# A helical minibinder at the surface of a MarR regulator

The starting design is a 63-residue minibinder with three helices, modelled against a MarR-family transcriptional regulator from Clostridia. Structures and changes in binding alike come from computation, with no laboratory measurement.

Target sequence: MEDRDLSIMLLKNIHVFHSIVKVIVSERNESRILTERQFFALKKMAEIDKMELKNLSKVLHVSTSSLCILLNKLVEQGYVYREEDKKDRRNTFYGITEKGSEVLEIEKADILKIINKKIELIDEDKREDLYKALDLVFDTLIGTLNN

Starting binder: QGPFNARSAARILVETNSPIGKLAGRTILKYLDSFEVDDEQRRELQEIAFLFGVAASIEEEEQ

Backbone model:
């Protein structure tokens, strides 16, 4: 096998993978409930207890002004609650609601559903070979990303 | 700290308990540190980060 042949095959697969990503994103956007920003905020908030705005801005790596806008929207949607600090009513805590946790699961399930529809289009007799090929590509190319 | 963007998403990914999430986050951060990106490229990186955010959530549940 000539090096040119491997290079051409690699470029073909890069194009296909990129195209698949764009299709998944496009289909997700048709039924989208959360923006990417809202998803990441809720994902992180699901891992922690309620927090003050300043602490949330540090954990989310975002300015307090930008976070305030984001949190106000999430409160309006019922995905986040706002609670006054019992010791100091000037302080406000924010936390994820049960409805917020449910919407995270819906978004995850919707992405999996989109991907599974693509898998269902693959002939069953090819799936094991495809899995092995993808595993080989991943194991072979992962080192090139770490350098 | 600035507005929520691809860098914010990538930093959250690095902090997950997901090897796939950590890898994606580190890769995105390295790219952003190495190149200037326009608004379209930044949006694409945010979309990629979102998909890996979902993957990270799934991987964390399977442990």
């Amino acid at each position: 096998m000539e090096d040119r042949d491997l290079s051409i095959m690699l470029l073909k697969n890069i194009h296909v993978f990129h195209s698949i990503v764009k299709v998944i994103v496009s289909e997700r956007n048709e039924s989208r409930i959360l923006t990417e920003r809202q998803f990441f905020a809720l994902k992180k908030m699901a891992e922690i207890d309620k927090m003050e705005l300043k602490n949330l801005s540090k954990v989310l790596h975002v300015s307090t002004s930008s976070l305030c806008i984001l949190l106000n929207k999430l409160v309006e949607q019922g995905y986040v609650y706002r609670e006054e600090d019992k010791k100091d009513r000037r302080n406000t805590f924010y936390g994820i609601t049960e409805k917020g946790s449910e919407v995270l699961e819906i978004e995850k399930a919707d992405i999996l559903k989109i991907i599974n529809k693509k898998i269902e289009l693959i002939d069953e007799d090819k799936r094991e070979d495809l899995y092995k090929a993808l595993d080989l590509v991943f194991d072979t190319l992962i080192g090139t990303l770490n350098n | 700290q600035g507005p929520f963007n691809a860098r914010s998403a990538a930093r959250i990914l690095v902090e997950t308990n997901s090897p796939i999430g950590k890898l994606a986050g580190r890769t995105i951060l390295k790219y952003l540190d190495s190149f200037e990106v326009d608004d379209e490229q930044r949006r694409e990186l945010q979309e990629i980060a979102f998909l890996f955010g979902v993957a990270a959530s799934i991987e964390e549940e399977e442990q």

The binder's N-terminal loop and first helix lie against target Phe40 and the loop from His61 to Ser63. Its second helix touches the target's C-terminal end, and its third runs across target Val25, Phe39, Lys108, Ile111 and Leu112. Each variant carries mutations in the binder and is compared with the template, the best design up to that point.

## The third helix and the N-terminal segment

Phe50Tyr+Ile58Lys is predicted to bind far more weakly than the starting design. Binder Phe50 had rested against target Arg28, Glu36, Phe39 and Ile111, and Ile58 against target Leu112, but the variant has no reliable docked position. A hydroxyl and a charge may both be unwelcome beside these nonpolar residues, although their effects cannot be separated.

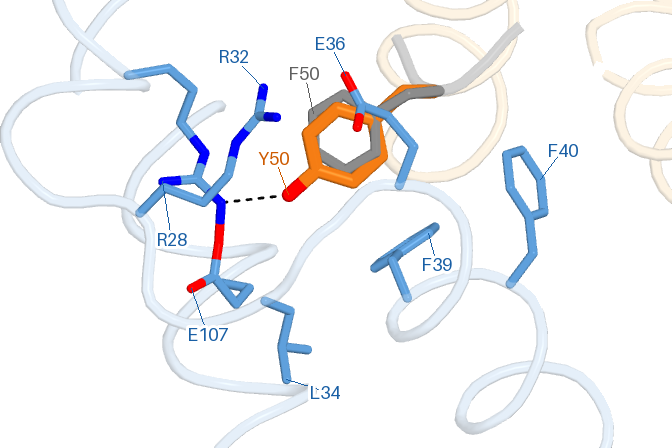
Phe50Tyr near target Arg28, Glu36 and Phe39, with the old side chain gray, the new one orange and target residues blue. Only one of the repeated predictions is pictured each time, with dashes for its possible hydrogen bonds; the text follows the consensus of the predictions, so the two can differ.

Gln1Leu+Glu61Tyr is also expected to hurt severely. Binder Gln1 had touched target His61 and hydrogen-bonded to the Val62 backbone, whereas leucine finds no lasting partner. Tyrosine gives up the salt bridge to target Lys108 and only grazes it. Either loss could contribute.

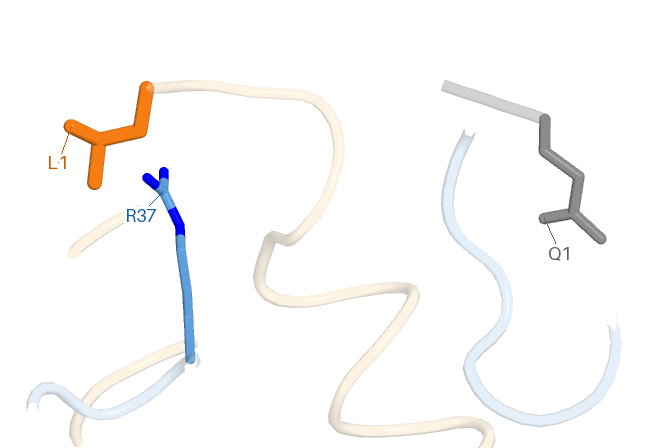
Gln1Leu and target Arg37, with the old binder superimposed on the new pose.

Ala9Met is predicted to bind more tightly and becomes the template. Alanine reached only target Phe40, while methionine also lies against Glu36 and Arg37, and binder Phe4 gains contact with target Leu70. The long, flexible side chain probably fills spare room along the aromatic ring and the aliphatic stems of the two charged residues.

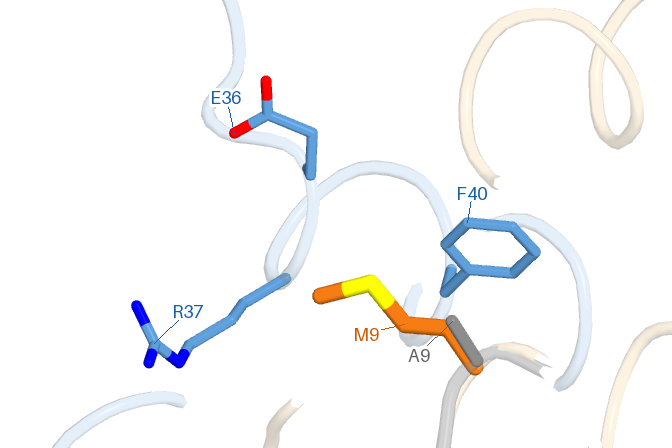
Ala9Met with target Glu36, Arg37 and Phe40.

## Polar and small residues around the interface

Glu47Gln leaves predicted binding essentially unchanged, so the template keeps only Ala9Met. Both side chains rest on target Val25, a contact that presumably depends on their shared carbon stem more than on charge.

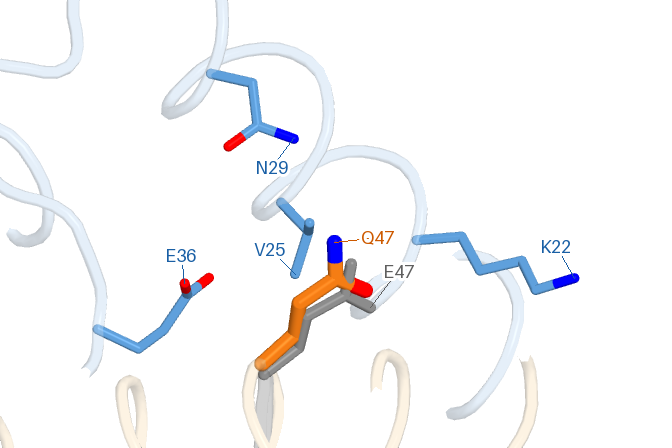
Glu47Gln near target Lys22, Val25, Asn29 and Glu36.

No appreciable effect is expected from Glu36Asp either. This binder loop position has no persistent target contact with either acid, so shortening it removes nothing from the interface.

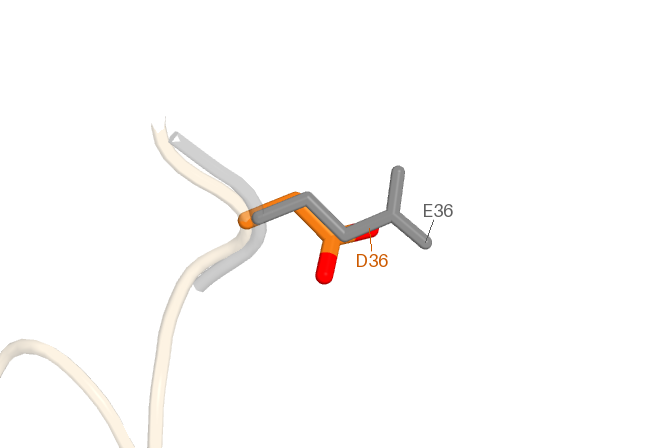
Glu36Asp, with no target residue near enough to be drawn.

Arg11Ser is predicted to bind about as well as the template. Serine still touches target His61, which suggests that the length and charge of arginine add little here.

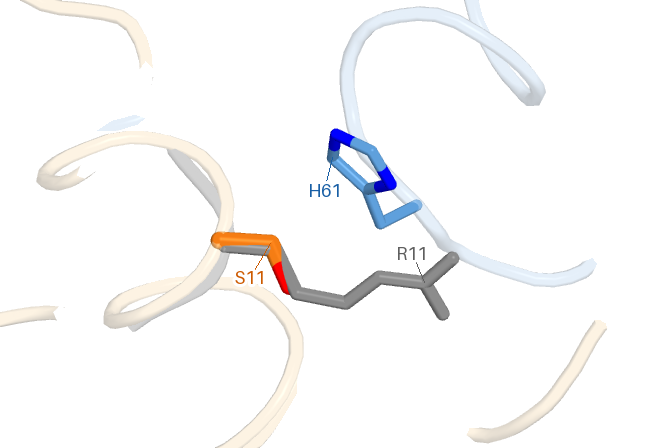
Arg11Ser beside target His61.

Gly53Ser is likewise neutral in the prediction and is not kept. Glycine only skims target Phe39, Phe40 and Lys43, whereas serine packs against both rings. Elsewhere, binder Glu47 gains a salt bridge to target Lys22, Glu15 loses its bridge to target Lys44, and Ser57 moves its hydrogen bond from target Lys43 to Lys108. These changes may simply cancel.

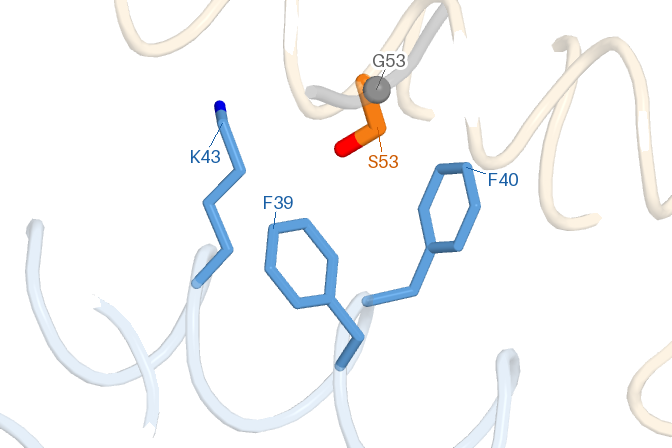
Gly53Ser with target Phe39, Phe40 and Lys43.

## Contacts with the target's loop and Leu112

Phe4Gln is expected to hurt binding. The binder's phenylalanine had nestled among target Arg37, Phe40, Val62 and Leu70, with a backbone hydrogen bond to Arg37. Glutamine holds none of these contacts, and binder Gln1 also lets go of target His61 and Val62. The ring therefore seems to anchor the N-terminal loop in a largely hydrophobic site.

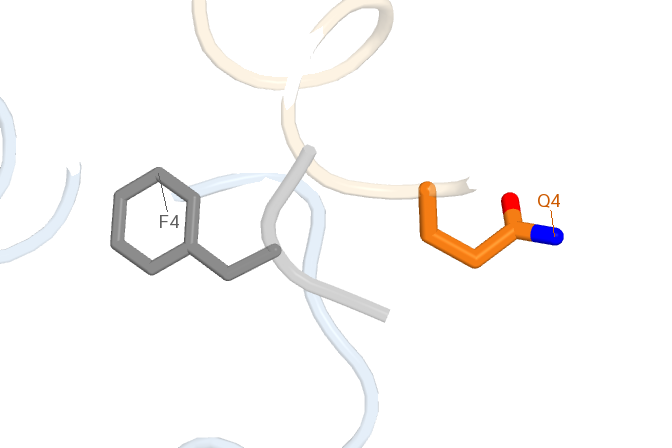
Phe4Gln, with the old binder superimposed on the new pose and no target residue in range.

Ile58Asp is predicted to bind much more weakly. Isoleucine had packed against target Leu112, and with aspartate the model no longer places the binder with confidence. A carboxylate probably sheds water here without adequate compensation, and this single mutation shows how sensitive the position is.

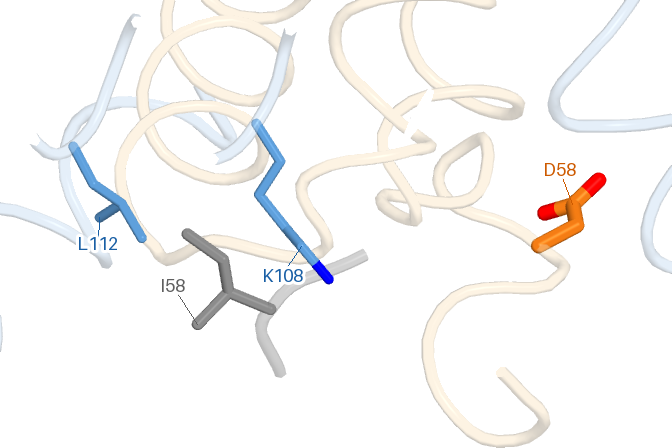
Ile58Asp near target Lys108 and Leu112, with the variant superimposed on the template's pose.

Glu44Thr+Ile58Gln brings another large predicted loss. Threonine forms a hydrogen bond to target Lys22, which glutamate scarcely reached, but Gln58 only brushes target Lys108 and Leu112, and binder Ala49 leaves target Phe40. The mutations are not isolated, though the result fits a need for nonpolar packing at position 58.

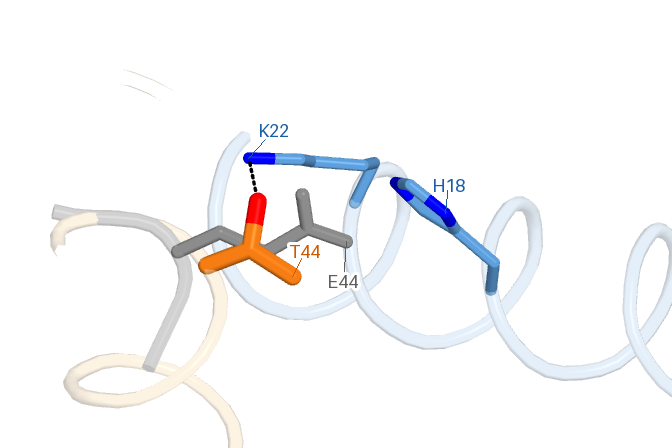
Glu44Thr near target His18 and Lys22.

With Glu15Lys+Glu61Ile, binding is expected to be far weaker. Binder Glu15 had formed a salt bridge to target Lys44 and a hydrogen bond to His61. Lysine keeps neither and may be repelled by Lys44. Isoleucine at binder position 61 forfeits the bridge to target Lys108, and Ser8 loses its hydrogen bond to the target's His61 backbone. Charge reversal is a plausible cause, but is not tested alone.

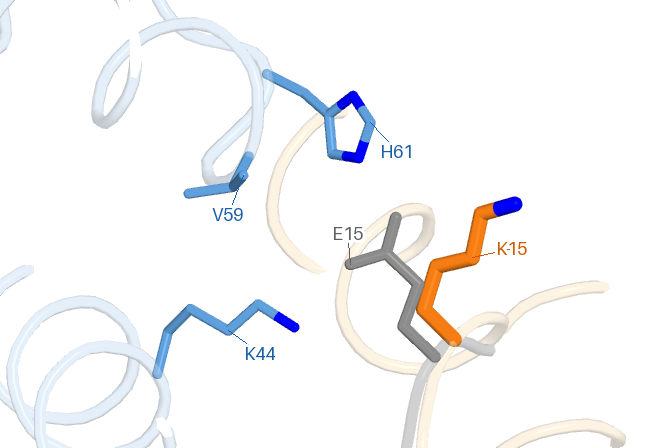
Glu15Lys near target Lys44, Val59 and His61.

## The start of the third helix and the contacts around Phe40

Arg42Asp+Glu47Gln is predicted to bind more tightly, and both mutations join Ala9Met in the template. Binder position 42 has no stable target contact before or after, and Gln47 still lies on target Val25. Binder Gln46 gains contact with target Glu36, while Glu15 loses its packing against target His61. Since Glu47Gln alone was neutral, the gain points to Arg42Asp or to the combination, but the contacts do not clearly explain it.

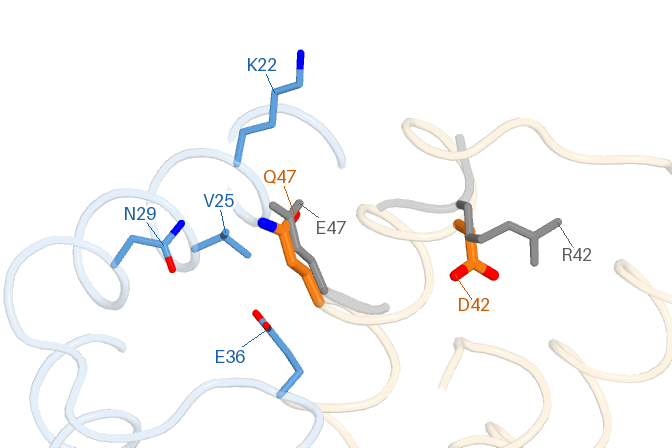
Glu47Gln and Arg42Asp, with target Lys22, Val25, Asn29 and Glu36.

Gln1Asn+Thr27Met makes little predicted difference and is not adopted. Asparagine preserves the packing on target His61 and Val62 and adds a hydrogen bond to the target's Ser57 backbone. Methionine, like threonine, only skirts target Leu145. A shorter amide thus appears acceptable at the N-terminus.

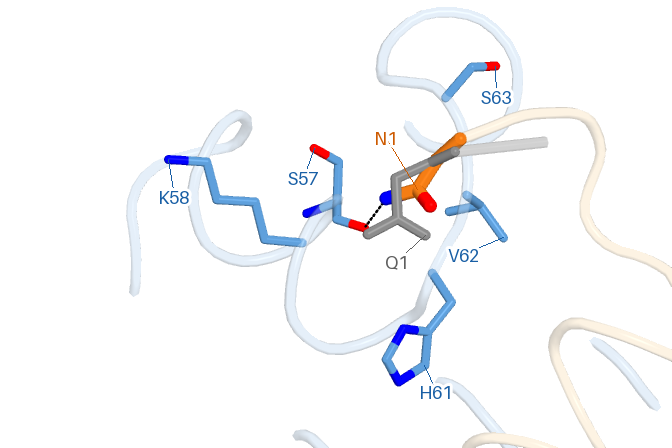
Gln1Asn near target Ser57, His61 and Val62.

Weaker binding is predicted for Ser8His. Histidine keeps the hydrogen bond to the target's His61 backbone and extends the packing to Val62, yet binder Ile12 loses target Leu60 and Ile58 loses target Lys108. The larger ring may nudge the binder away from contacts elsewhere.

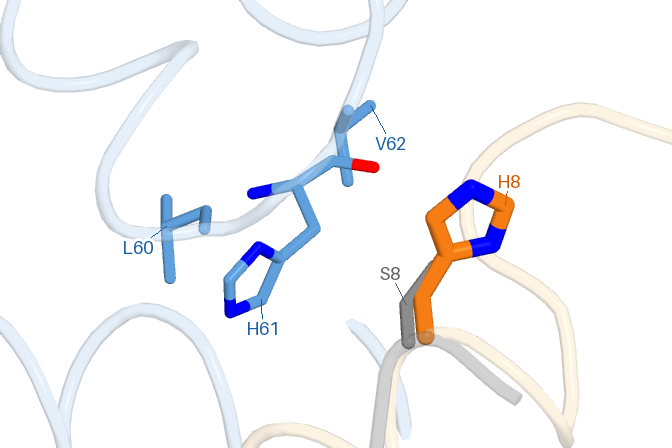
Ser8His with target Leu60, His61 and Val62.

Met9Gln+Thr16Leu is expected to hurt. Glutamine retains target Phe40 but gives up Glu36 and Arg37, while leucine packs on target Lys43, which threonine hardly touched. The loss is consistent with the earlier benefit of methionine, although a cost from Leu16 cannot be excluded.

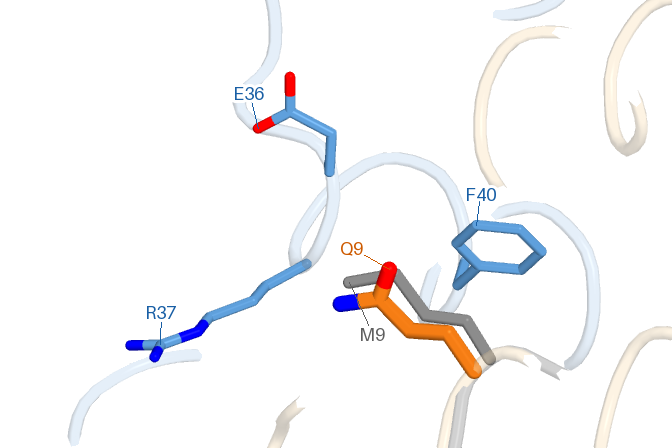
Met9Gln with target Glu36, Arg37 and Phe40.

## The third helix along Phe39 and Lys108

Val54Asp is predicted to weaken binding drastically. Binder Val54 sits among target Phe39, Ile111 and Lys108, and its replacement leaves no dependable model of the complex. The nearby lysine apparently cannot offset the cost of placing a charge against two hydrophobic side chains.

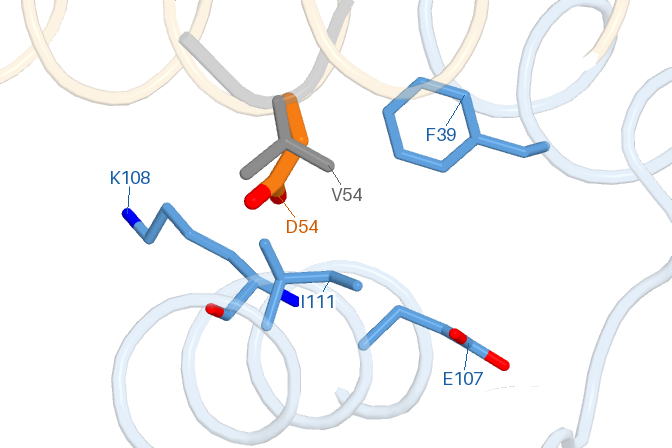
Val54Asp near target Phe39, Lys108 and Ile111, with the variant superimposed on the template's pose.

For Glu61Ser, predicted binding is practically the same, and the template stands. Serine loses the salt bridge to target Lys108 but also removes a negative charge near target Glu105, so the effects may balance. The bridge appears dispensable, suggesting that the earlier losses with Tyr61 and Ile61 arose from the accompanying mutations or from those bulkier residues themselves.

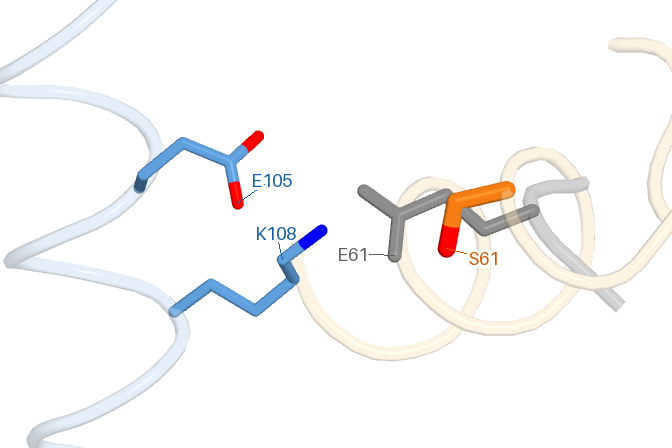
Glu61Ser near target Glu105 and Lys108.

Gln46Leu+Phe50Asn is expected to bind far more weakly. Leu46 makes only glancing contact with target Glu36, where glutamine had packed. Asn50 keeps target Glu36 but loses Arg28, Phe39 and Ile111, and binder Phe4 slips off target Phe40. Removing the aromatic ring is the likelier cause, though the pair leaves this unresolved.

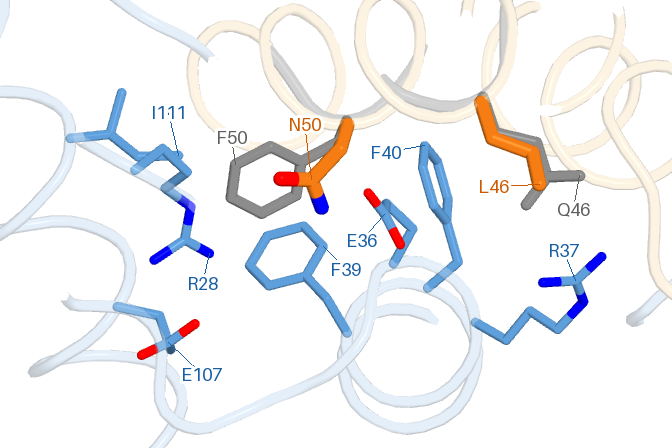
Phe50Asn and Gln46Leu near target Arg28, Glu36, Phe39 and Ile111.

## What the target favors

The best design is Ala9Met+Arg42Asp+Glu47Gln. It has a confidently modelled interface and is predicted to bind far more tightly than the starting design.

Final binder: QGPFNARSMARILVETNSPIGKLAGRTILKYLDSFEVDDEQDRELQQIAFLFGVAASIEEEEQ

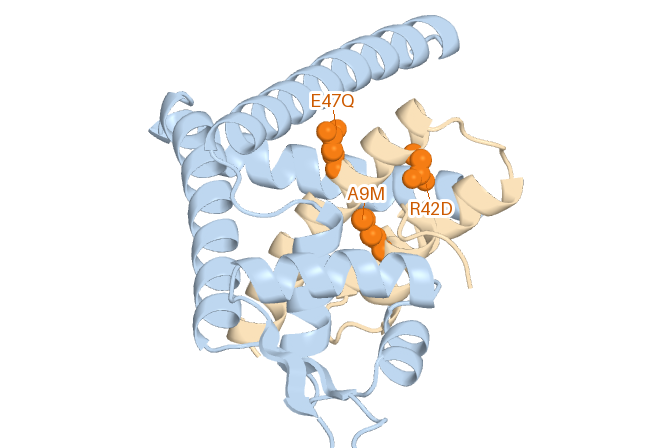
The final complex, with the target pale blue, the binder pale orange and the mutated side chains as orange spheres.

The predictions favor nonpolar packing in two regions. Around target Phe40, the binder does best with an aromatic ring at position 4 and methionine at 9, alongside Ile12 and Leu13. Along target Phe39, Ile111 and Leu112, they favor aliphatic side chains at binder positions 54 and 58 and probably phenylalanine at 50, which was changed only in pairs.

At the polar rim, the preferred binder residues are a small one at position 8 and, less certainly, an acid at 15 facing target Lys44. Asp42 and Gln47 are favored together, for reasons that remain unclear. Binder positions 11, 36 and 61 tolerate the smaller polar residues tried, and position 53 accepts serine.

The clearest things to avoid are a negative charge at binder position 54 or 58, a polar replacement for Phe4, and added bulk at position 8. An extra hydrogen bond or contact at the rim is not, by itself, a sign of tighter predicted binding.